Researcher: The target is a bacterial cyclase, and the binder is a 92-residue minibinder.

The target sequence is MNRTIIVARIQPDAERAVANVFAASDATSLPRDLGVRHRALYSLQDIYLHVIDFDEDPGVAMRKAVKLPGFRQISEELKPFIKPYDEQRWRTPQDAVANQFYRWSATER

The starting binder is SEERREKVRAVVEAFRARGVPEADLARLARLGRDPSPAGDEALKAAMVATAERMYASWSPNDRIMVEVLRDLKRDRKPLENYLFYFDGGHFV

A model of the two together, with the target as the first chain:
Amino acid sequence: MNRTIIVARIQPDAERAVANVFAASDATSLPRDLGVRHRALYSLQDIYLHVIDFDEDPGVAMRKAVKLPGFRQISEELKPFIKPYDEQRWRTPQDAVANQFYRWSATER
Amino acid sequence: SEERREKVRAVVEAFRARGVPEADLARLARLGRDPSPAGDEALKAAMVATAERMYASWSPNDRIMVEVLRDLKRDRKPLENYLFYFDGGHFV
Repeated sequence: MNRTIIVARIQPDAERAVANVFAASDATSLPRDLGVRHRALYSLQDIYLHVIDFDEDPGVAMRKAVKLPGFRQISEELKPFIKPYDEQRWRTPQDAVANQFYRWSATER
Repeated sequence: SEERREKVRAVVEAFRARGVPEADLARLARLGRDPSPAGDEALKAAMVATAERMYASWSPNDRIMVEVLRDLKRDRKPLENYLFYFDGGHFV
């Protein structure tokens, strides 16, 4: 399972609206088309965390997403609610992806 | 158009932040001022060529950008698809 965490800012009281956008989109073929297995959205004050687990390498999903109208549509719908934390520095998707700097797992028995 | 120039500026700044040499950035900016279809093709080609030259020095995360551009070139996509990747805030 390939995990990506996107970090951004969420507008006040926007959690329900954002969840509704994703719920509608997740009812379509889009998550299957991008290889998304799991999605969870978190907020802490104005901090937005989007946790995505992919079947394949996240790069594969990104290569598909840039060509999909459905992805562009949900991106436009989310713009009023989700903002870059630094508009001057956030130019590409990779600029919002959290860097994993430690990993530990319990040993299976 | 002004929108096109702004989007090309975003490309230039994303490349600058990742260590692309100023000569390459200046070429991209110059190509961005030519709105003709030939200008669009030249800009796409320059974006791909520049990113390919950086591939070995970039982190695995930044290399995803090169892979995206390779696919767009392979699939003969228009400039709009290339610029969409650099329109921050779309991938949330």

What is the site like?

Modeller: Target residues M62, V66, F71 and P93 form a hydrophobic patch bordered by positively charged R63, K67, R72 and K79. The binder meets it mainly through helices 4 and 5 and its tail loop. All structures and binding effects here are computed predictions, not measurements.

Researcher: Suppose the first round puts V92F at the binder's tip. Is poorer binding predicted?

Modeller: No, predicted binding is about as good as before. Valine lies against target L78, I82 and W90, with backbone hydrogen bonds to Y48 and H50. Phenylalanine reaches target F22, F71, I74 and S75 but gives up I82, W90 and Y48, apparently an even trade. Valine stays.

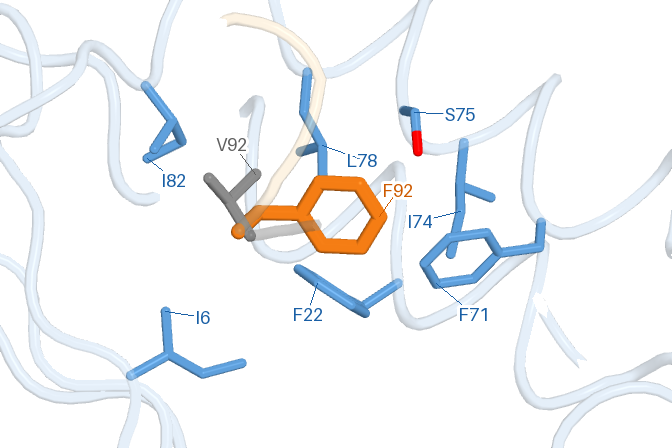
V92F near target F22, F71, L78 and I82, with the old side chain gray, the new one orange and target residues blue. Here and below, any dashes link polar atoms that lie close in one sampled model; the text counts only contacts that most of the models share.

Researcher: Is L72M, in helix 4, bad news for predicted binding?

Modeller: It is neither good nor bad. Leucine rests against target K67, whereas methionine finds no lasting partner, and binder N81 loses its hydrogen bond to target V66. The contacts don't explain why these losses are tolerated. Leucine stays.

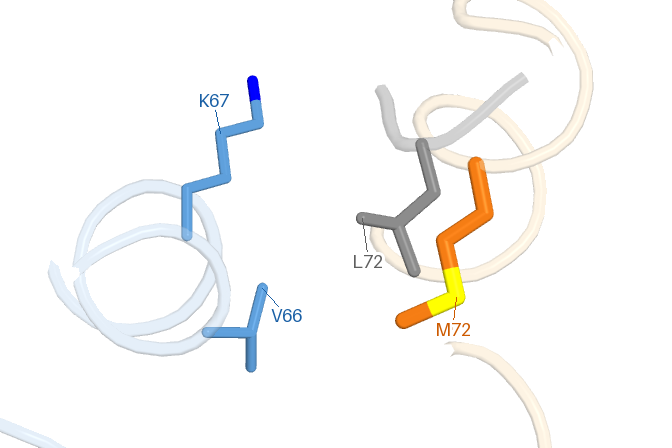
L72M beside target V66 and K67.

Researcher: Hypothetically, would F91Y in the tail make binding worse or better?

Modeller: Neither, by prediction. Phenylalanine touches target M62, V66, F71 and P93, while the more polar tyrosine lies against I6 instead. The new contact may compensate, but the substitution is not kept.

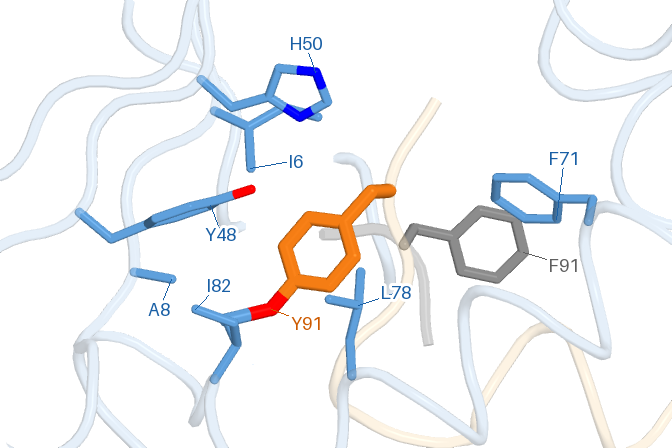
F91Y with target I6, Y48, H50 and F71.

Researcher: Suppose helix 1 carries A14Q. Would it be a poorer binder?

Modeller: Yes, a poorer one is predicted. Glutamine keeps alanine's contact with target R91 and adds a hydrogen bond to its backbone. However, packing elsewhere against target G59, R63 and T92 is lost, which may outweigh that bond.

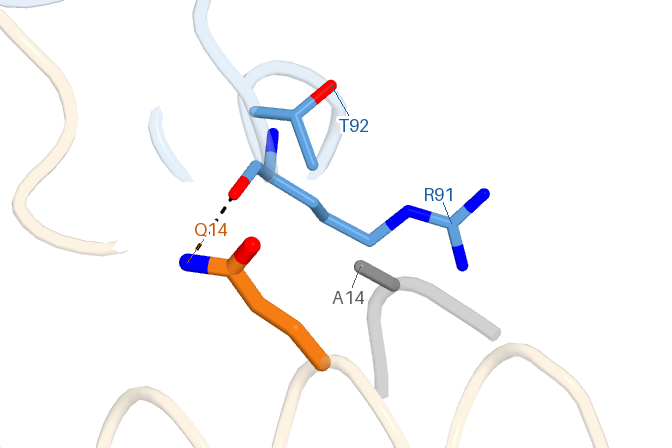
A14Q beside target R91 and T92.

Researcher: Is G89S, in the tail, bad news for binding?

Modeller: No, the prediction is good news. Glycine only grazes target P84 and W90, whereas serine hydrogen-bonds to K79. Binder E67 and D71 also gain salt bridges to target R63 and K67, respectively. A small polar side chain may steady this flexible loop. This becomes the best design so far.

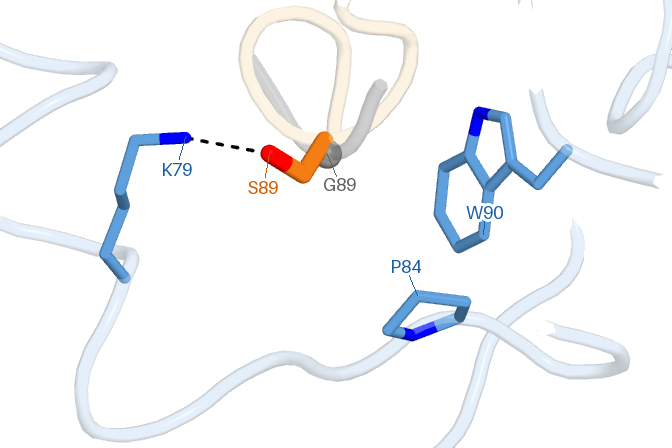
G89S with target K79, P84 and W90.

Researcher: Would adding V92W make that design bind worse or better?

Modeller: Neither, in the prediction. Tryptophan keeps valine's backbone hydrogen bonds and spreads onto target I6, A8, K83, P84 and A96, but the two new salt bridges disappear. Gains and losses may cancel, and valine stays.

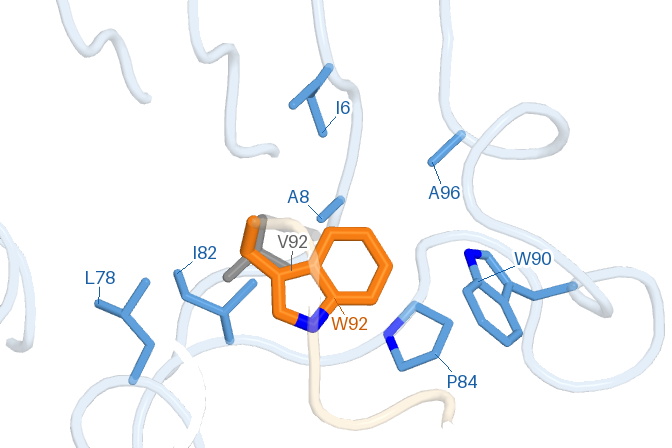
V92W among target I6, A8, I82, P84 and W90.

Researcher: Suppose D71A is present in helix 4. Does binding suffer?

Modeller: Yes, predicted binding is poorer. Alanine still touches target R63 but cannot form aspartate's salt bridges to R63 and K67, and binder S89 loses its bond to target K79. These charged neighbours seem to need a polar partner.

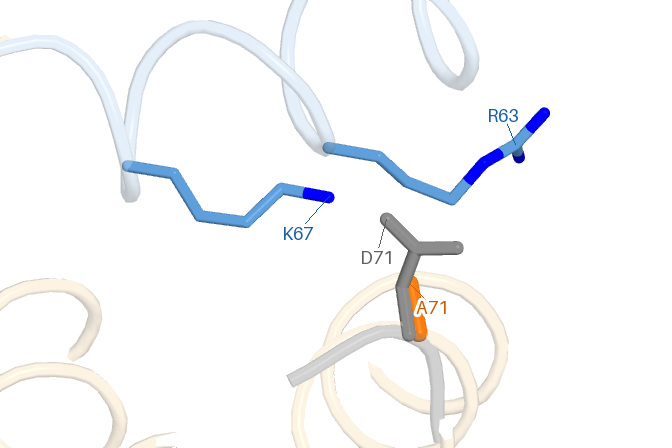
D71A beside target R63 and K67.

Researcher: Is F86V, in helix 5, bad news?

Modeller: Yes, it is bad news for modelled binding. Phenylalanine leans on target T92, while the shorter valine makes no stable contact. The binder shifts, and its R18 loses links to target T92 and D95, suggesting that the ring helps set the orientation.

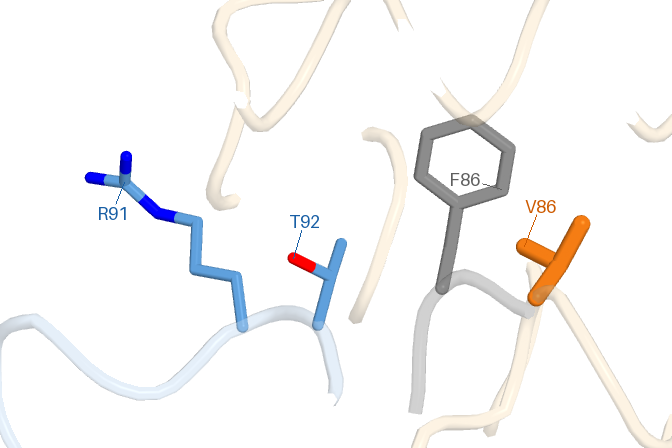
F86V near target R91 and T92.

Researcher: Hypothetically, would V68W in helix 4 bind worse or better?

Modeller: Far worse, by prediction. Valine nestles against target M62, R63 and V66. With tryptophan, the binder cannot be placed reliably, perhaps because that space is too tight for the large ring.

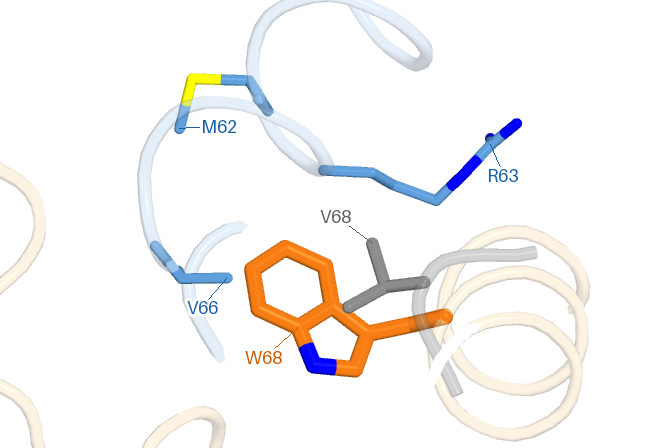
V68W with target M62, R63 and V66.

Researcher: Suppose a round introduces S89P in the tail. Is the binder poorer?

Modeller: Yes, it is expected to be poorer. Proline contacts target P84 and W90 but forfeits serine's hydrogen bond to K79. Losing the hydroxyl or constraining the backbone could be responsible. Serine stays.

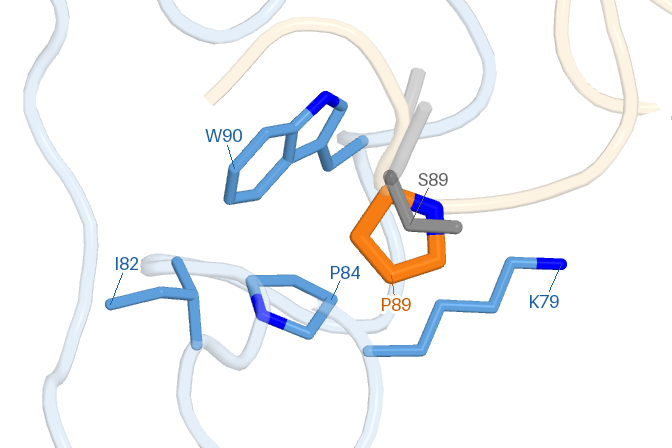
S89P near target K79, P84 and W90.

Researcher: Is K77D, in the loop between helices 4 and 5, bad news?

Modeller: Yes, very bad news for predicted binding. Lysine lies against target K67, so an acid might look attractive, yet aspartate leaves no trustworthy binding arrangement. Lysine's long chain may support packing or loop shape, though the contacts cannot settle this.

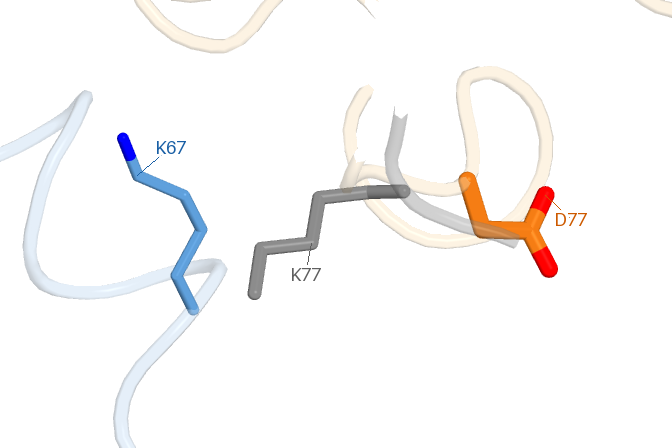
K77D, laid onto the earlier design's pose, beside target K67.

Researcher: Would H90F in the tail make binding worse or better?

Modeller: Better, according to the prediction. Histidine sits against target S75 and bonds to it through the backbone. Phenylalanine reaches target M62, A65, V66, F71 and P93, a hydrophobic patch that plausibly suits its nonpolar ring. Binder S89 gains a backbone bond to target S75, although binder D71 loses its bridge to target K67. This is now the best design so far.

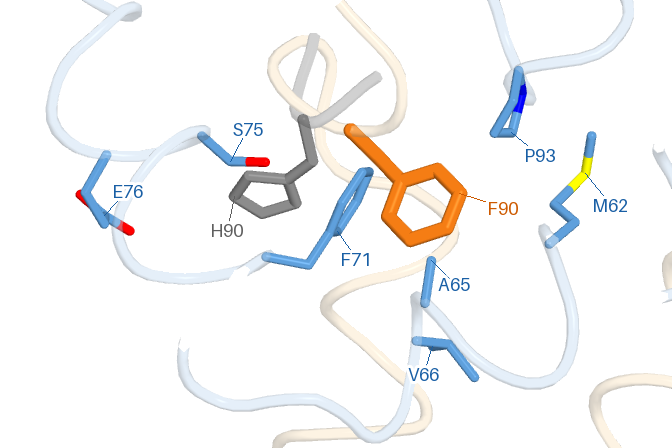
H90F among target M62, A65, V66, F71, S75 and P93.

Researcher: Suppose F86K is added in helix 5. Would that be a poorer binder?

Modeller: Yes, a far poorer one is predicted. The ring that rests on target T92 gives way to a flexible, charged chain, and no dependable placement emerges. Together with F86V, this suggests a need for hydrophobic bulk.

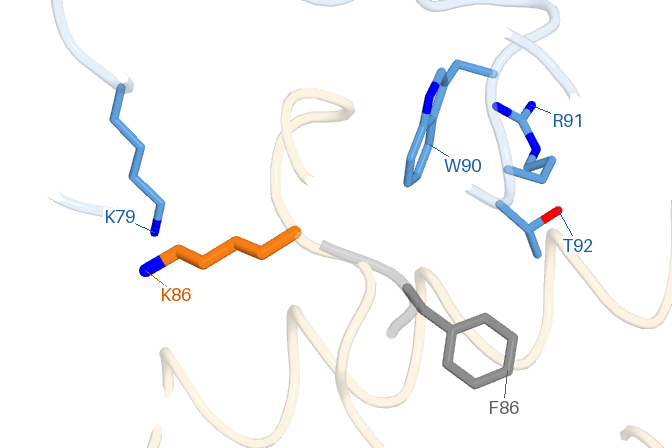
F86K, laid onto the earlier design's pose, with target K79, W90, R91 and T92.

Researcher: Is D87L, at the start of the tail, bad news?

Modeller: Yes, computed binding worsens. Aspartate forms a salt bridge with target K79, whereas leucine merely brushes W90. The lost charge pair is the likely cost.

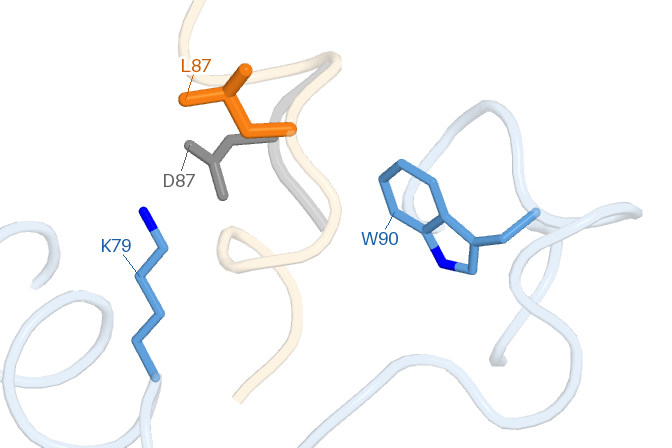
D87L near target K79 and W90.

Researcher: Hypothetically, would D71S in helix 4 bind worse or better?

Modeller: Better, as modelled. Aspartate at this stage bridges only to target R63. Serine lies against R63 and hydrogen-bonds to K67, and binder R74 is no longer close to the like-charged target R63. The hydroxyl may supply what alanine lacks, although the two substitutions enter different designs. This becomes the best design so far.

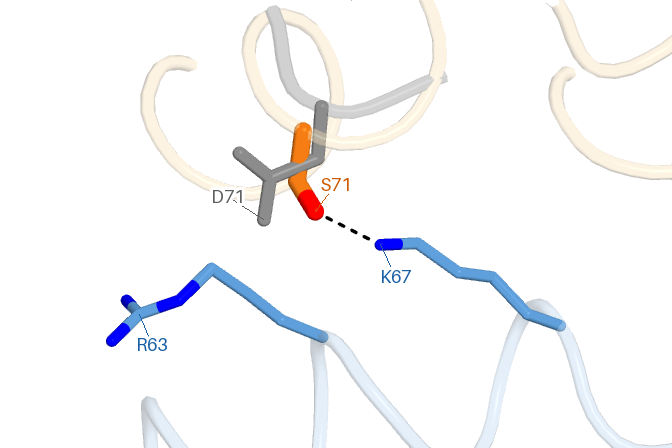
D71S beside target R63 and K67.

Researcher: Suppose the tail gets the same swap, D87S. Is binding poorer?

Modeller: Yes, it is predicted to be poorer. Serine loses the salt bridge to target K79 and hardly reaches W90. Since leucine also falls short, the negative charge probably matters here.

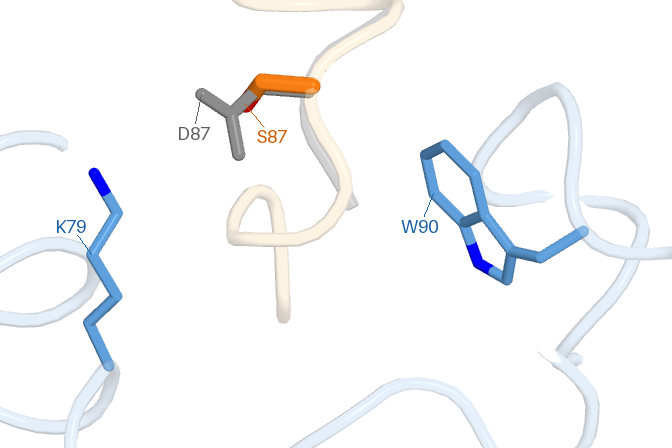
D87S near target K79 and W90.

Researcher: Is A56G, in helix 3, bad news?

Modeller: It is neither good nor bad for predicted binding. Neither residue makes a persistent contact with the target, which may be why removing the methyl group matters little. Alanine stays.

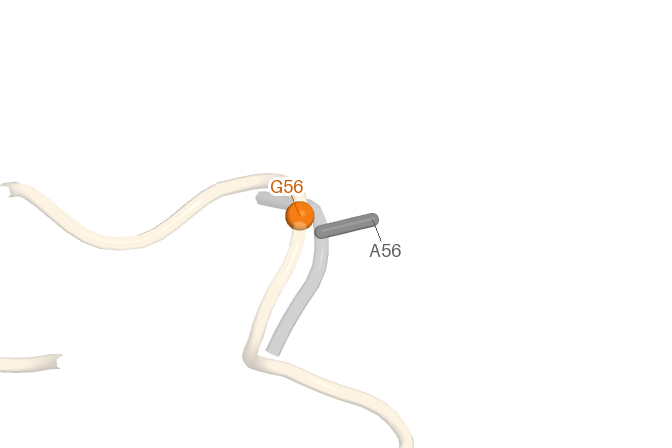
A56G, with no target residue close enough to be drawn.

Researcher: Which design is best overall?

Modeller: The one carrying D71S/G89S/H90F. It is predicted to bind far better than the starting design, and its interface is modelled with confidence.

Its sequence is SEERREKVRAVVEAFRARGVPEADLARLARLGRDPSPAGDEALKAAMVATAERMYASWSPNDRIMVEVLRSLKRDRKPLENYLFYFDGSFFV

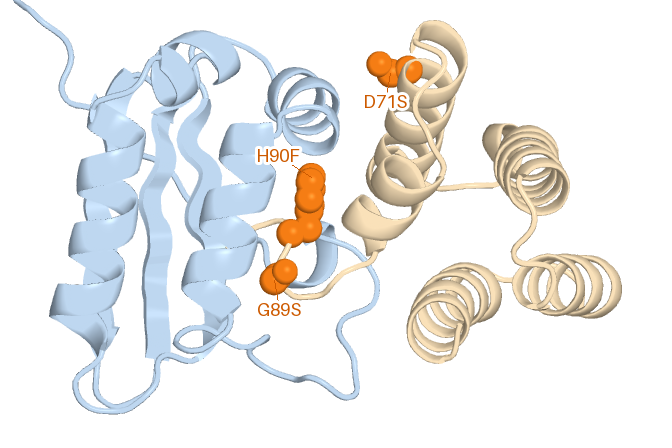
The whole final complex, with the target pale blue, the binder pale orange and the side chains of D71S/G89S/H90F as orange spheres.

Researcher: What does this target want from a binder?

Modeller: The predictions favor nonpolar side chains on the patch around target V66, F71 and P93, supplied by binder F84, F90 and F91 and a compact V68. Binder F86 appears to need its large ring against target T92. Binder V92 holds target Y48 and H50 through backbone bonds, and enlarging it brings no predicted gain.

Along the charged border, they favor an acid at binder position 87 for target K79, serine at binder positions 71 and 89, and lysine retained at binder position 77. In the binder, they argue against tryptophan at 68, glutamine at 14, alanine at 71, proline at 89, a smaller or charged residue at 86 and a neutral one at 87. They also disfavor aspartate at 77, so a nearby positive charge on the target is not reason enough to add an acid.